# Fitting a minibinder to adenosylcobinamide kinase

How can one small protein satisfy a surface that mixes greasy side chains, exposed backbone and charges of both signs? This site on adenosylcobinamide kinase from Clostridia poses that problem, since burying nonpolar groups tends to help, while burying polar groups without partners is costly. Every structure and outcome here is computed rather than measured.

Target sequence: MGKSILITGGARSGKSRLAENFMKDLSGPVLYLATAKVCDDEMRLRVEKHRQSRPACWDTIEAYRGLGKIISEKGSDYKGILLDCITIMVTNLLFDFPEMQRDEFSSESVEKAEEAIMAEVKDLIDGIASSPATVIMVTNELGSGVVPEYPIARAFRDIAGRVNQYLASQVDEVYLTVCGLPLRLK

Starting binder: SEREKKEKRFEQKLAVFEVVVDSINDPGEAFQLSATIENSANSLKLEPLNEELREKVDKLYDKLFG

In silico complex, binder last:
């Protein structure tokens, strides 16, 4: 059973540098899980052009669903797995709900979407627990911004916050990055 | 119209992206979000975007890459 780490912080806080430094310290193969939804060859080429911002030897898988299964299946092949990021994963999962894409949606629809998103997050934790790899998850602090005007954006902010709280309760270590400096919270 | 309904859907998605963009500050996240924004417009078959939506997307890209 490998170590699990959550790194959170606000804009320009140093999250990704901390994550990269932790992964480089493992001195072994790393899998980068990009949670973007990539649908066509032009978009994939753009993603490939930015692979140069990461060590060239890191493998990449693009997925925002089924991540627990990927981690449990791939974990023995890697020293570390870097999930970047929880926020985009939650965004893509939320947008998969047709009810959330309508002009008006009920509180019941929000609860159903959140339940399904939380089920995916719980499966992610289970996959991490069954893997020998060190898993680092990057997320974002969303609570200090202006309250969003649109109901779907408020629902997203609330769901993402609860996902972050759950992840923090389940992982071995939690870091907050502020001004480029890490603060260990757990 | 059908087009106007899709434009309103995309505007609502942009509001979510606005929440996300304010917390993102590294190249990997920025490119992932830009790909997600582009995919959302493409899946709704909204190219070319109307002027208002294009301006909103341009502002998000300025925050991500400017």
């Amino acid at each position: 059973m490998g170590k699990s780490i959550l790194i959170t912080g606000g804009a320009r806080s140093g999250k990704s540098r901390l994550a990269e430094n932790f992964m480089k310290d493992l001195s072994g193969p790393v899998l980068y899980l990009a949670t973007a939804k990539v649908c066509d060859d032009e978009m994939r080429l753009r993603v490939e052009k930015h692979r140069q911002s990461r060590p060239a030897c890191w493998d990449t898988i693009e997925a925002y669903r089924g991540l627990g299964k990927i981690i449990s299946e791939k974990g023995s092949d890697y020293k570390g797995i870097l999930l970047d990021c929880i926020t985009i994963m939650v965004t893509n999962l939320l947008f998969d709900f047709p009810e959330m894409q309508r002009d008006e949606f009920s509180s019941e629809s929000v609860e159903k979407a959140e339940e399904a998103i939380m089920a995916e997050v719980k499966d992610l934790i289970d996959g991490i627990a069954s893997s020998p790899a060190t898993v680092i998850m990057v997320t974002n602090e969303l609570g200090s911004g202006v309250v969003p005007e649109y109901p779907i954006a408020r629902a997203f902010r609330d769901i993402a916050g609860r996902v972050n709280q759950y992840l923090a309760s389940q992982v071995d270590e939690v870091y907050l990055t502020v001004c480029g400096l890490p603060l260990r919270l757990k | 119209s059908e087009r106007e309904k899709k434009e309103k859907r995309f505007e609502q998605k942009l509001a979510v992206f606005e929440v996300v963009v304010d917390s993102i500050n590294d190249p990997g996240e920025a490119f992932q979000l830009s790909a997600t924004i582009e995919n959302s417009a493409n899946s709704l078959k909204l190219e070319p975007l109307n002027e208002e939506l294009r301006e909103k997307v341009d502002k998000l890209y300025d925050k991500l890459f400017g």

The binder's first helix lies against target F95, Y150 and F156, the following loop meets target A11, R12 and S16, and its second helix runs past target Y32, K37 and M43. Each design is compared with the reference, the best design so far, beginning with the starting binder. Residues belong to the binder unless marked as the target's.

## Design 1: Q12->M, V19->T, E29->M

Problem: Is this set of substitutions an upgrade?

Solution: No, a predicted downgrade. M12 adds contacts with target D103 and I152, but T19 loses target P148. M29 gives up a salt bridge to target K15 to rest against target A36 and D84. The added packing may not repay those losses. The reference stays.

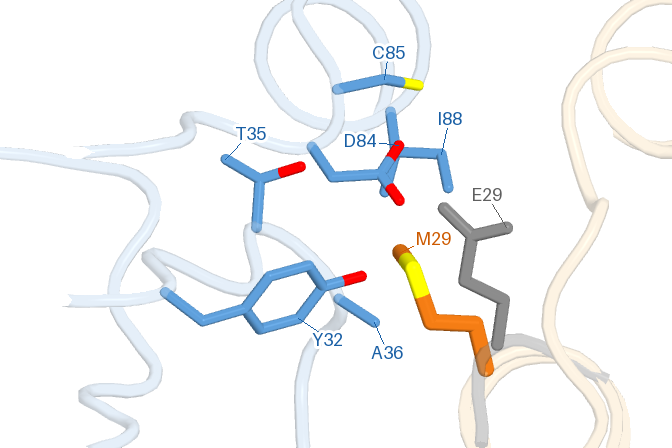
E29->M near target A36 and D84, with the old binder overlaid on the new pose, the old side chain gray, the new one orange and target residues blue. Throughout, dashed lines are the polar contacts of just the one model drawn; the description keeps to bonds found in a majority of the models.

## Design 2: G28->N, A35->S, N39->A

Problem: What is the verdict on these changes to the second helix?

Solution: Favourable: predicted binding improves. N28 hydrogen-bonds to target S53 and R54, where glycine had no steady contact. S35 trades packing on target M43 for a hydrogen bond to the target's K37 backbone. The smaller A39 keeps target K37 but releases C39 and M43. The new bonds plausibly drive the gain, and all three substitutions enter the reference.

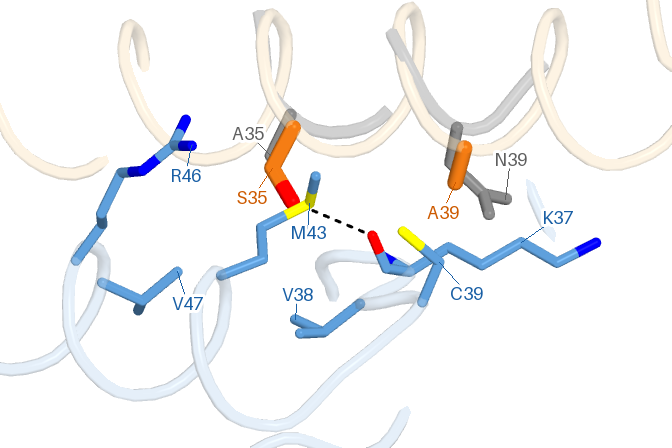
N39->A and A35->S near target K37, C39 and M43.

## Design 3: R9->D, N28->D, E29->I, F31->D

Problem: True or false: these substitutions would boost affinity.

Solution: False; predicted affinity goes down. D28 gains a salt bridge to target R54, I29 lies against target D84 and C85, and D9 still touches target Q101. However, D31 loses the phenylalanine's packing on target R46 and H50, which may outweigh the new bridge. The reference is kept.

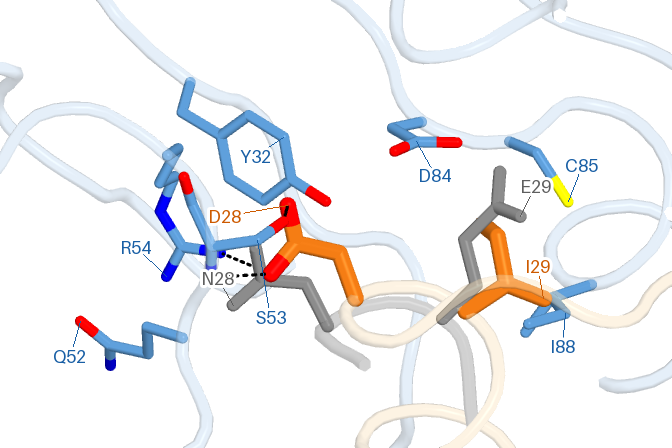
N28->D and E29->I near target S53, R54, D84 and C85.

## Design 4: Q12->Y, E47->N

Problem: After these substitutions, does the binder hold the target more or less avidly?

Solution: More avidly, the prediction suggests. Glutamine 12 already bonded to target D103 and touched Y150 and I152. Tyrosine loses target I152 but spreads across Q101, R102, D103 and Y150, bonding to both backbone and side chain of D103. Position 47 has no steady contact either way, so Y12 is the likelier cause. Both are carried forward.

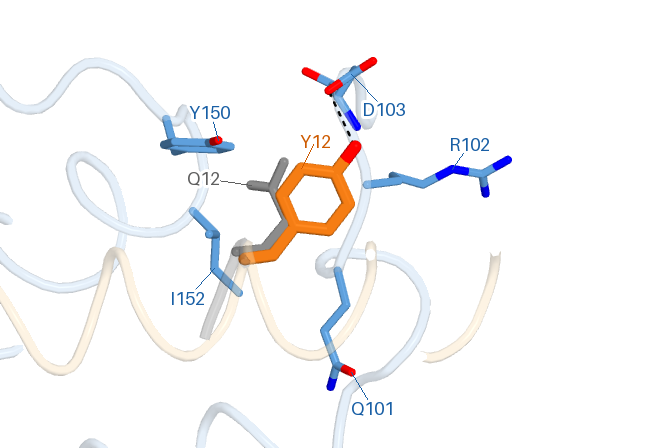
Q12->Y among target Q101, R102, D103 and Y150.

## Design 5: R9->E, K13->R, A15->K, A39->G

Problem: If this variant were made, would it lose grip on the target?

Solution: No, its predicted grip stays about the same. R13 adds hydrogen bonds to target Q101 and the F95 backbone, E9 settles against target Q101, and K15 keeps alanine's contact with target Y150. Meanwhile G39 only grazes target K37 and C39, and Y12 leaves target Y150. Gains and losses may cancel, and the reference stands.

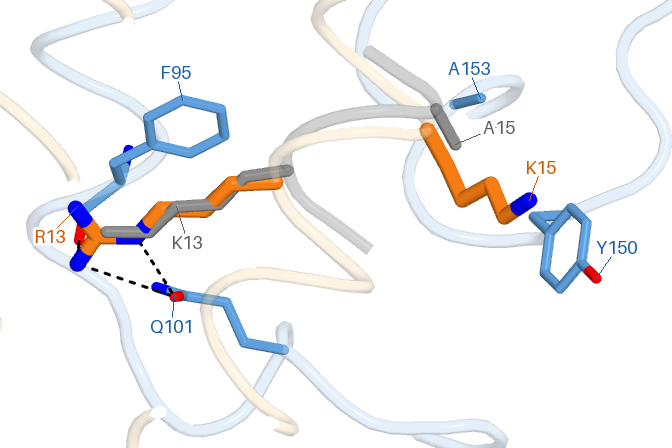
K13->R and A15->K near target F95, Q101 and Y150.

## Design 6: Y12->E, N25->L

Problem: Is this pair a good or bad idea for binding?

Solution: A bad idea; predicted binding drops sharply. E12 retains only target Y150, losing the tyrosine's hydrogen bonds and bringing negative charge toward the target's acidic D103. L25 touches target A11 and R12 as asparagine did, so position 12 is the stronger suspect. Neither is kept.

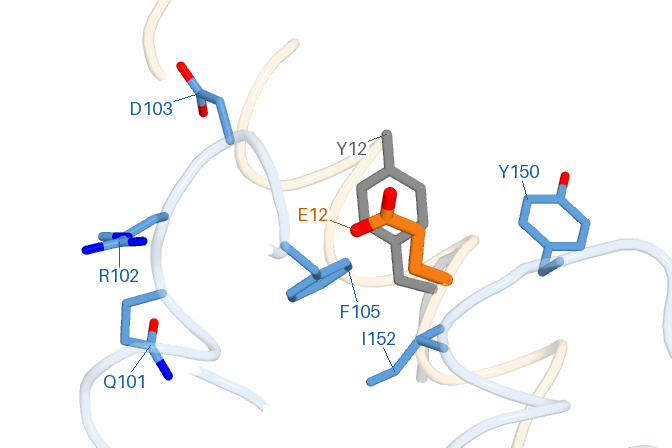
Y12->E near target D103 and Y150.

## Design 7: R9->Q, D26->A, N28->Y

Problem: Is this trio an upgrade?

Solution: No, a large predicted downgrade. A26 loses aspartate's hydrogen bond to target S16. Y28 bonds to target E20 and rests on R54, but forfeits asparagine's bonds to target S53 and R54, perhaps because the ring is too long. Position 9 remains marginal. The reference stays.

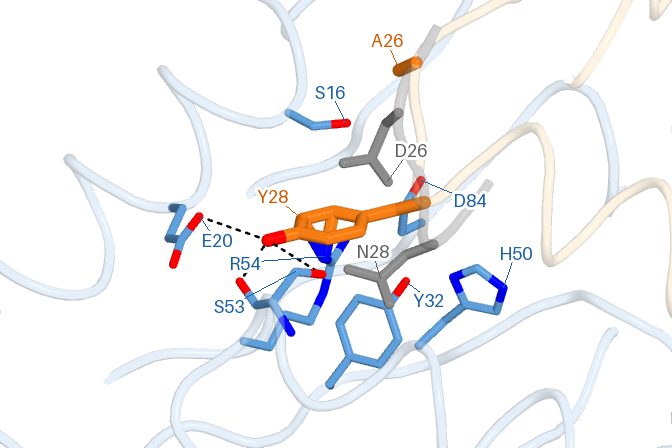
N28->Y and D26->A near target S16, E20, S53 and R54.

## Design 8: K13->W, N25->F, E38->W

Problem: What is the verdict on these three aromatics?

Solution: Unfavourable, with much weaker predicted binding. W13 adds target Q101 to its F95 contact, while F25 and W38 merely keep the old partners, target A11 and R12, and target M43, respectively. Y12 loses its bond to the target's D103 backbone. The bulk seems to buy little, though these contacts hardly explain so large a drop. None is kept.

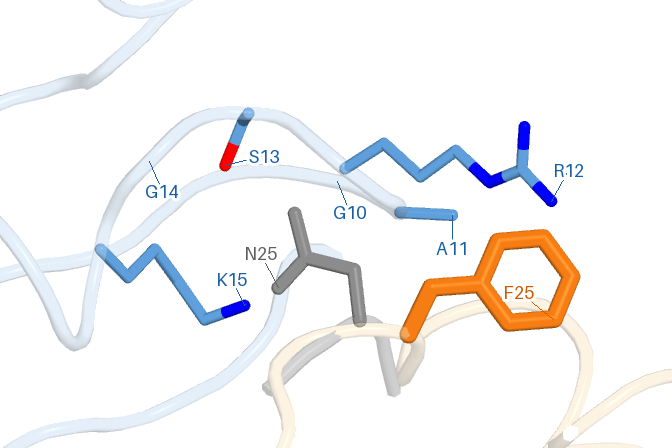
N25->F beside the target loop from G10 to K15.

## Design 9: V16->A, N28->Q, L33->F

Problem: True or false: these substitutions would raise affinity.

Solution: False; predicted affinity falls steeply. A16 keeps target F95 but no longer reaches I152 or F156. Q28, one carbon longer than asparagine, loses the bonds to target S53 and R54. F33 gains packing on target I88 and T91, apparently too little to compensate. The reference holds.

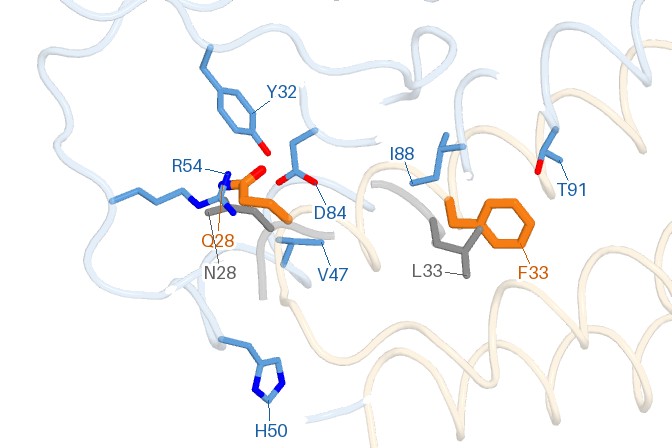
N28->Q and L33->F near target R54, I88 and T91.

## Design 10: V16->F, F17->L, S35->V

Problem: Does this variant bind more or less avidly?

Solution: Far less avidly, by prediction. F16 adds target T91 and L94 to valine's contacts, while L17 loses target T91. V35 touches target A36 and M43 but lacks the hydroxyl that bonded to the target's K37 backbone. Y12 and N28 each lose a hydrogen bond too, so the larger ring may disturb the fit. The reference remains.

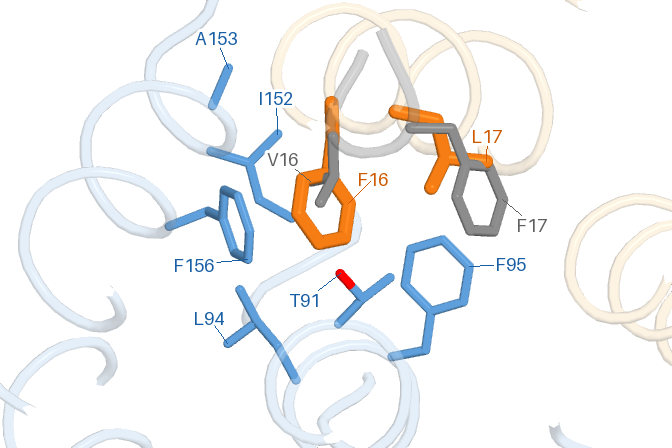
V16->F and F17->L near target T91, L94, F95 and F156.

## Design 11: S23->T, E29->I, S35->V

Problem: Would these substitutions loosen the binder's grip?

Solution: Yes, its predicted grip loosens greatly. T23 adds hydrogen bonds to target A11 and N140. However, I29 exchanges the salt bridge to target K15 for contact with target I88, and V35 again loses the bond to target K37. Nonpolar side chains may suit these two positions poorly. Nothing is carried forward.

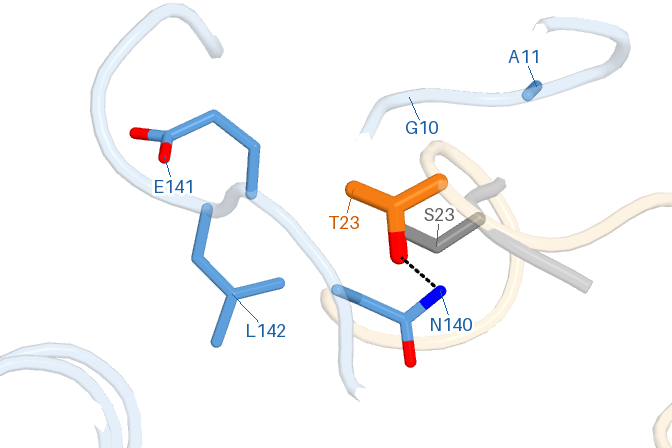
S23->T near target A11, N140 and L142.

## Design 12: S23->K, F31->I, S35->N, T36->S

Problem: Are these four changes a good or bad idea?

Solution: A bad idea; predicted binding drops. K23 reaches the target's S144 backbone but loses the bond to target N140. I31 keeps target H50 and adds R51, and S36 adds a bond to target N92. N35 touches target V47 instead of bonding to K37, again suggesting that serine fits best among the residues tried. The reference is unchanged.

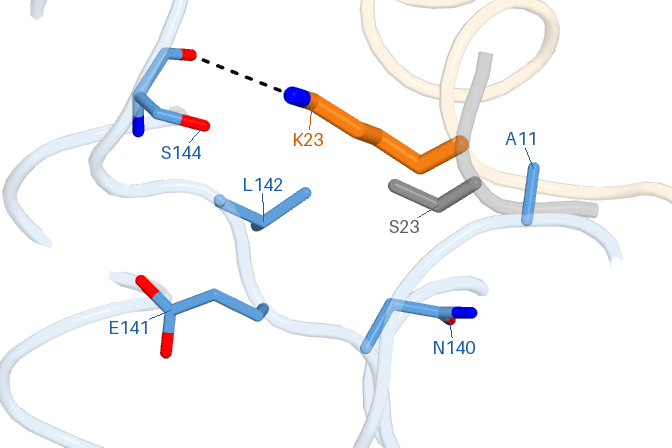
S23->K near target N140, L142 and S144.

## Design 13: Y12->R, N25->D

Problem: Is this charged pair an upgrade?

Solution: No, a predicted downgrade. R12 replaces the tyrosine's hydrogen bonds to target D103 with a salt bridge. D25, where asparagine only packed, hydrogen-bonds along the target backbone from R12 to S16. E29 loses its bridge to target K15, possibly through competition between the two acids. The contacts do not settle the cause, and the reference stays.

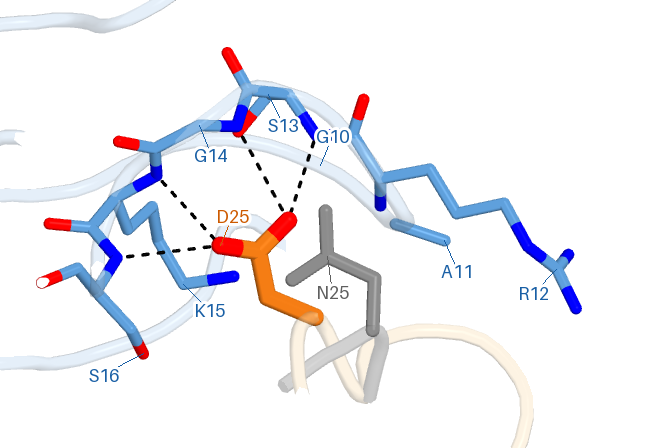
N25->D beside target R12, S13, G14, K15 and S16.

## Design 14: Y12->R, K13->M, P27->E, E29->Q

Problem: What is the verdict on this combination?

Solution: Neutral; predicted binding is about unchanged. R12 now touches only target Y150, M13 keeps target F95, and E27 makes fuller contact with target S53. Q29 gives up the bridge to target K15 but replaces repulsion from target D84 with a hydrogen bond, perhaps offsetting the lost tyrosine. The reference is retained.

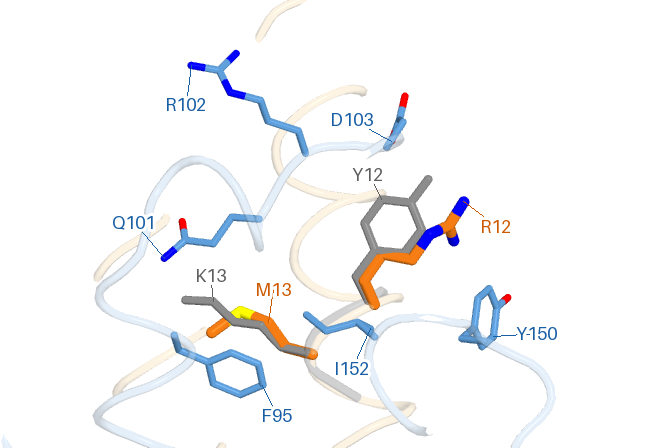
Y12->R and K13->M near target F95, D103 and Y150.

## Design 15: K13->R, N25->D, P27->G, E29->Q

Problem: True or false: these substitutions would boost affinity.

Solution: True; predicted affinity goes up. D25 bonds to the backbone of target R12, S13, K15 and S16 and forms a salt bridge with K15. Q29 again bonds to target D84. R13 gains a bond to target Q101 despite nearing the target's positive K37, while G27, like proline, only brushes target S53. Unlike design 13, this one keeps Y12 and removes the second acid, which may let D25 pay off. All four are kept.

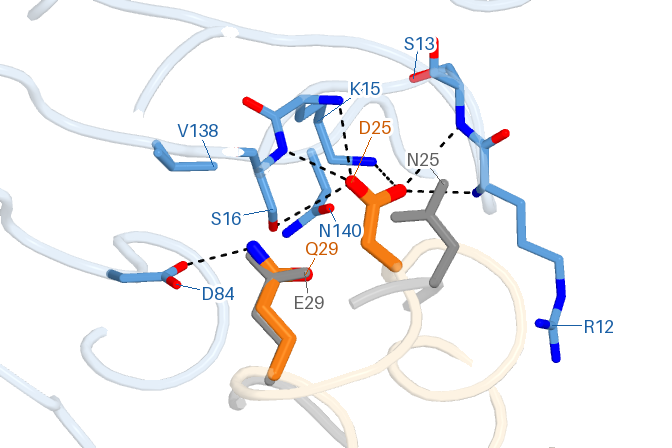
N25->D and E29->Q near target R12, K15, S16 and D84.

## What the target wants

Design 15 is the best overall, with a confidently modelled interface and far better predicted binding than the start.

Final binder: SEREKKEKRFEYRLAVFEVVVDSIDDGNQAFQLSSTIEASANSLKLNPLNEELREKVDKLYDKLFG

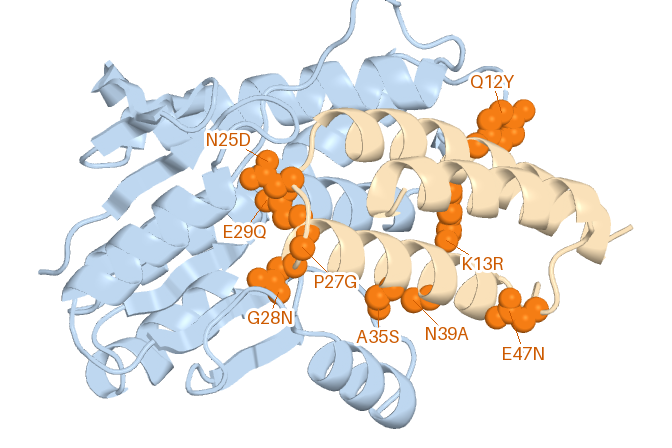
The final complex, with the target pale blue, the binder pale orange and side chains that differ from the start as orange spheres.

Because substitutions came in groups, individual preferences are inferences. The predictions favor a nonpolar face of V16, F17, V19 and V20 against the target's T91, F95 and F156 patch, flanked by Y12, which both packs and hydrogen-bonds at target D103. Elsewhere they favor well-sized polar groups: N28 for target S53 and R54, Q32 for target Y32 and nearby backbone, and S35 for the target's K37 backbone. D25 suits the target loop around K15 when accompanied by neutral Q29 beside target D84.

They disfavor an acid at 12 or 31, shrinking or enlarging V16, longer side chains at 28 or 35, and greasy residues at 25 or 29. Extra contacts seldom seem to help when they displace well-placed hydrogen bonds.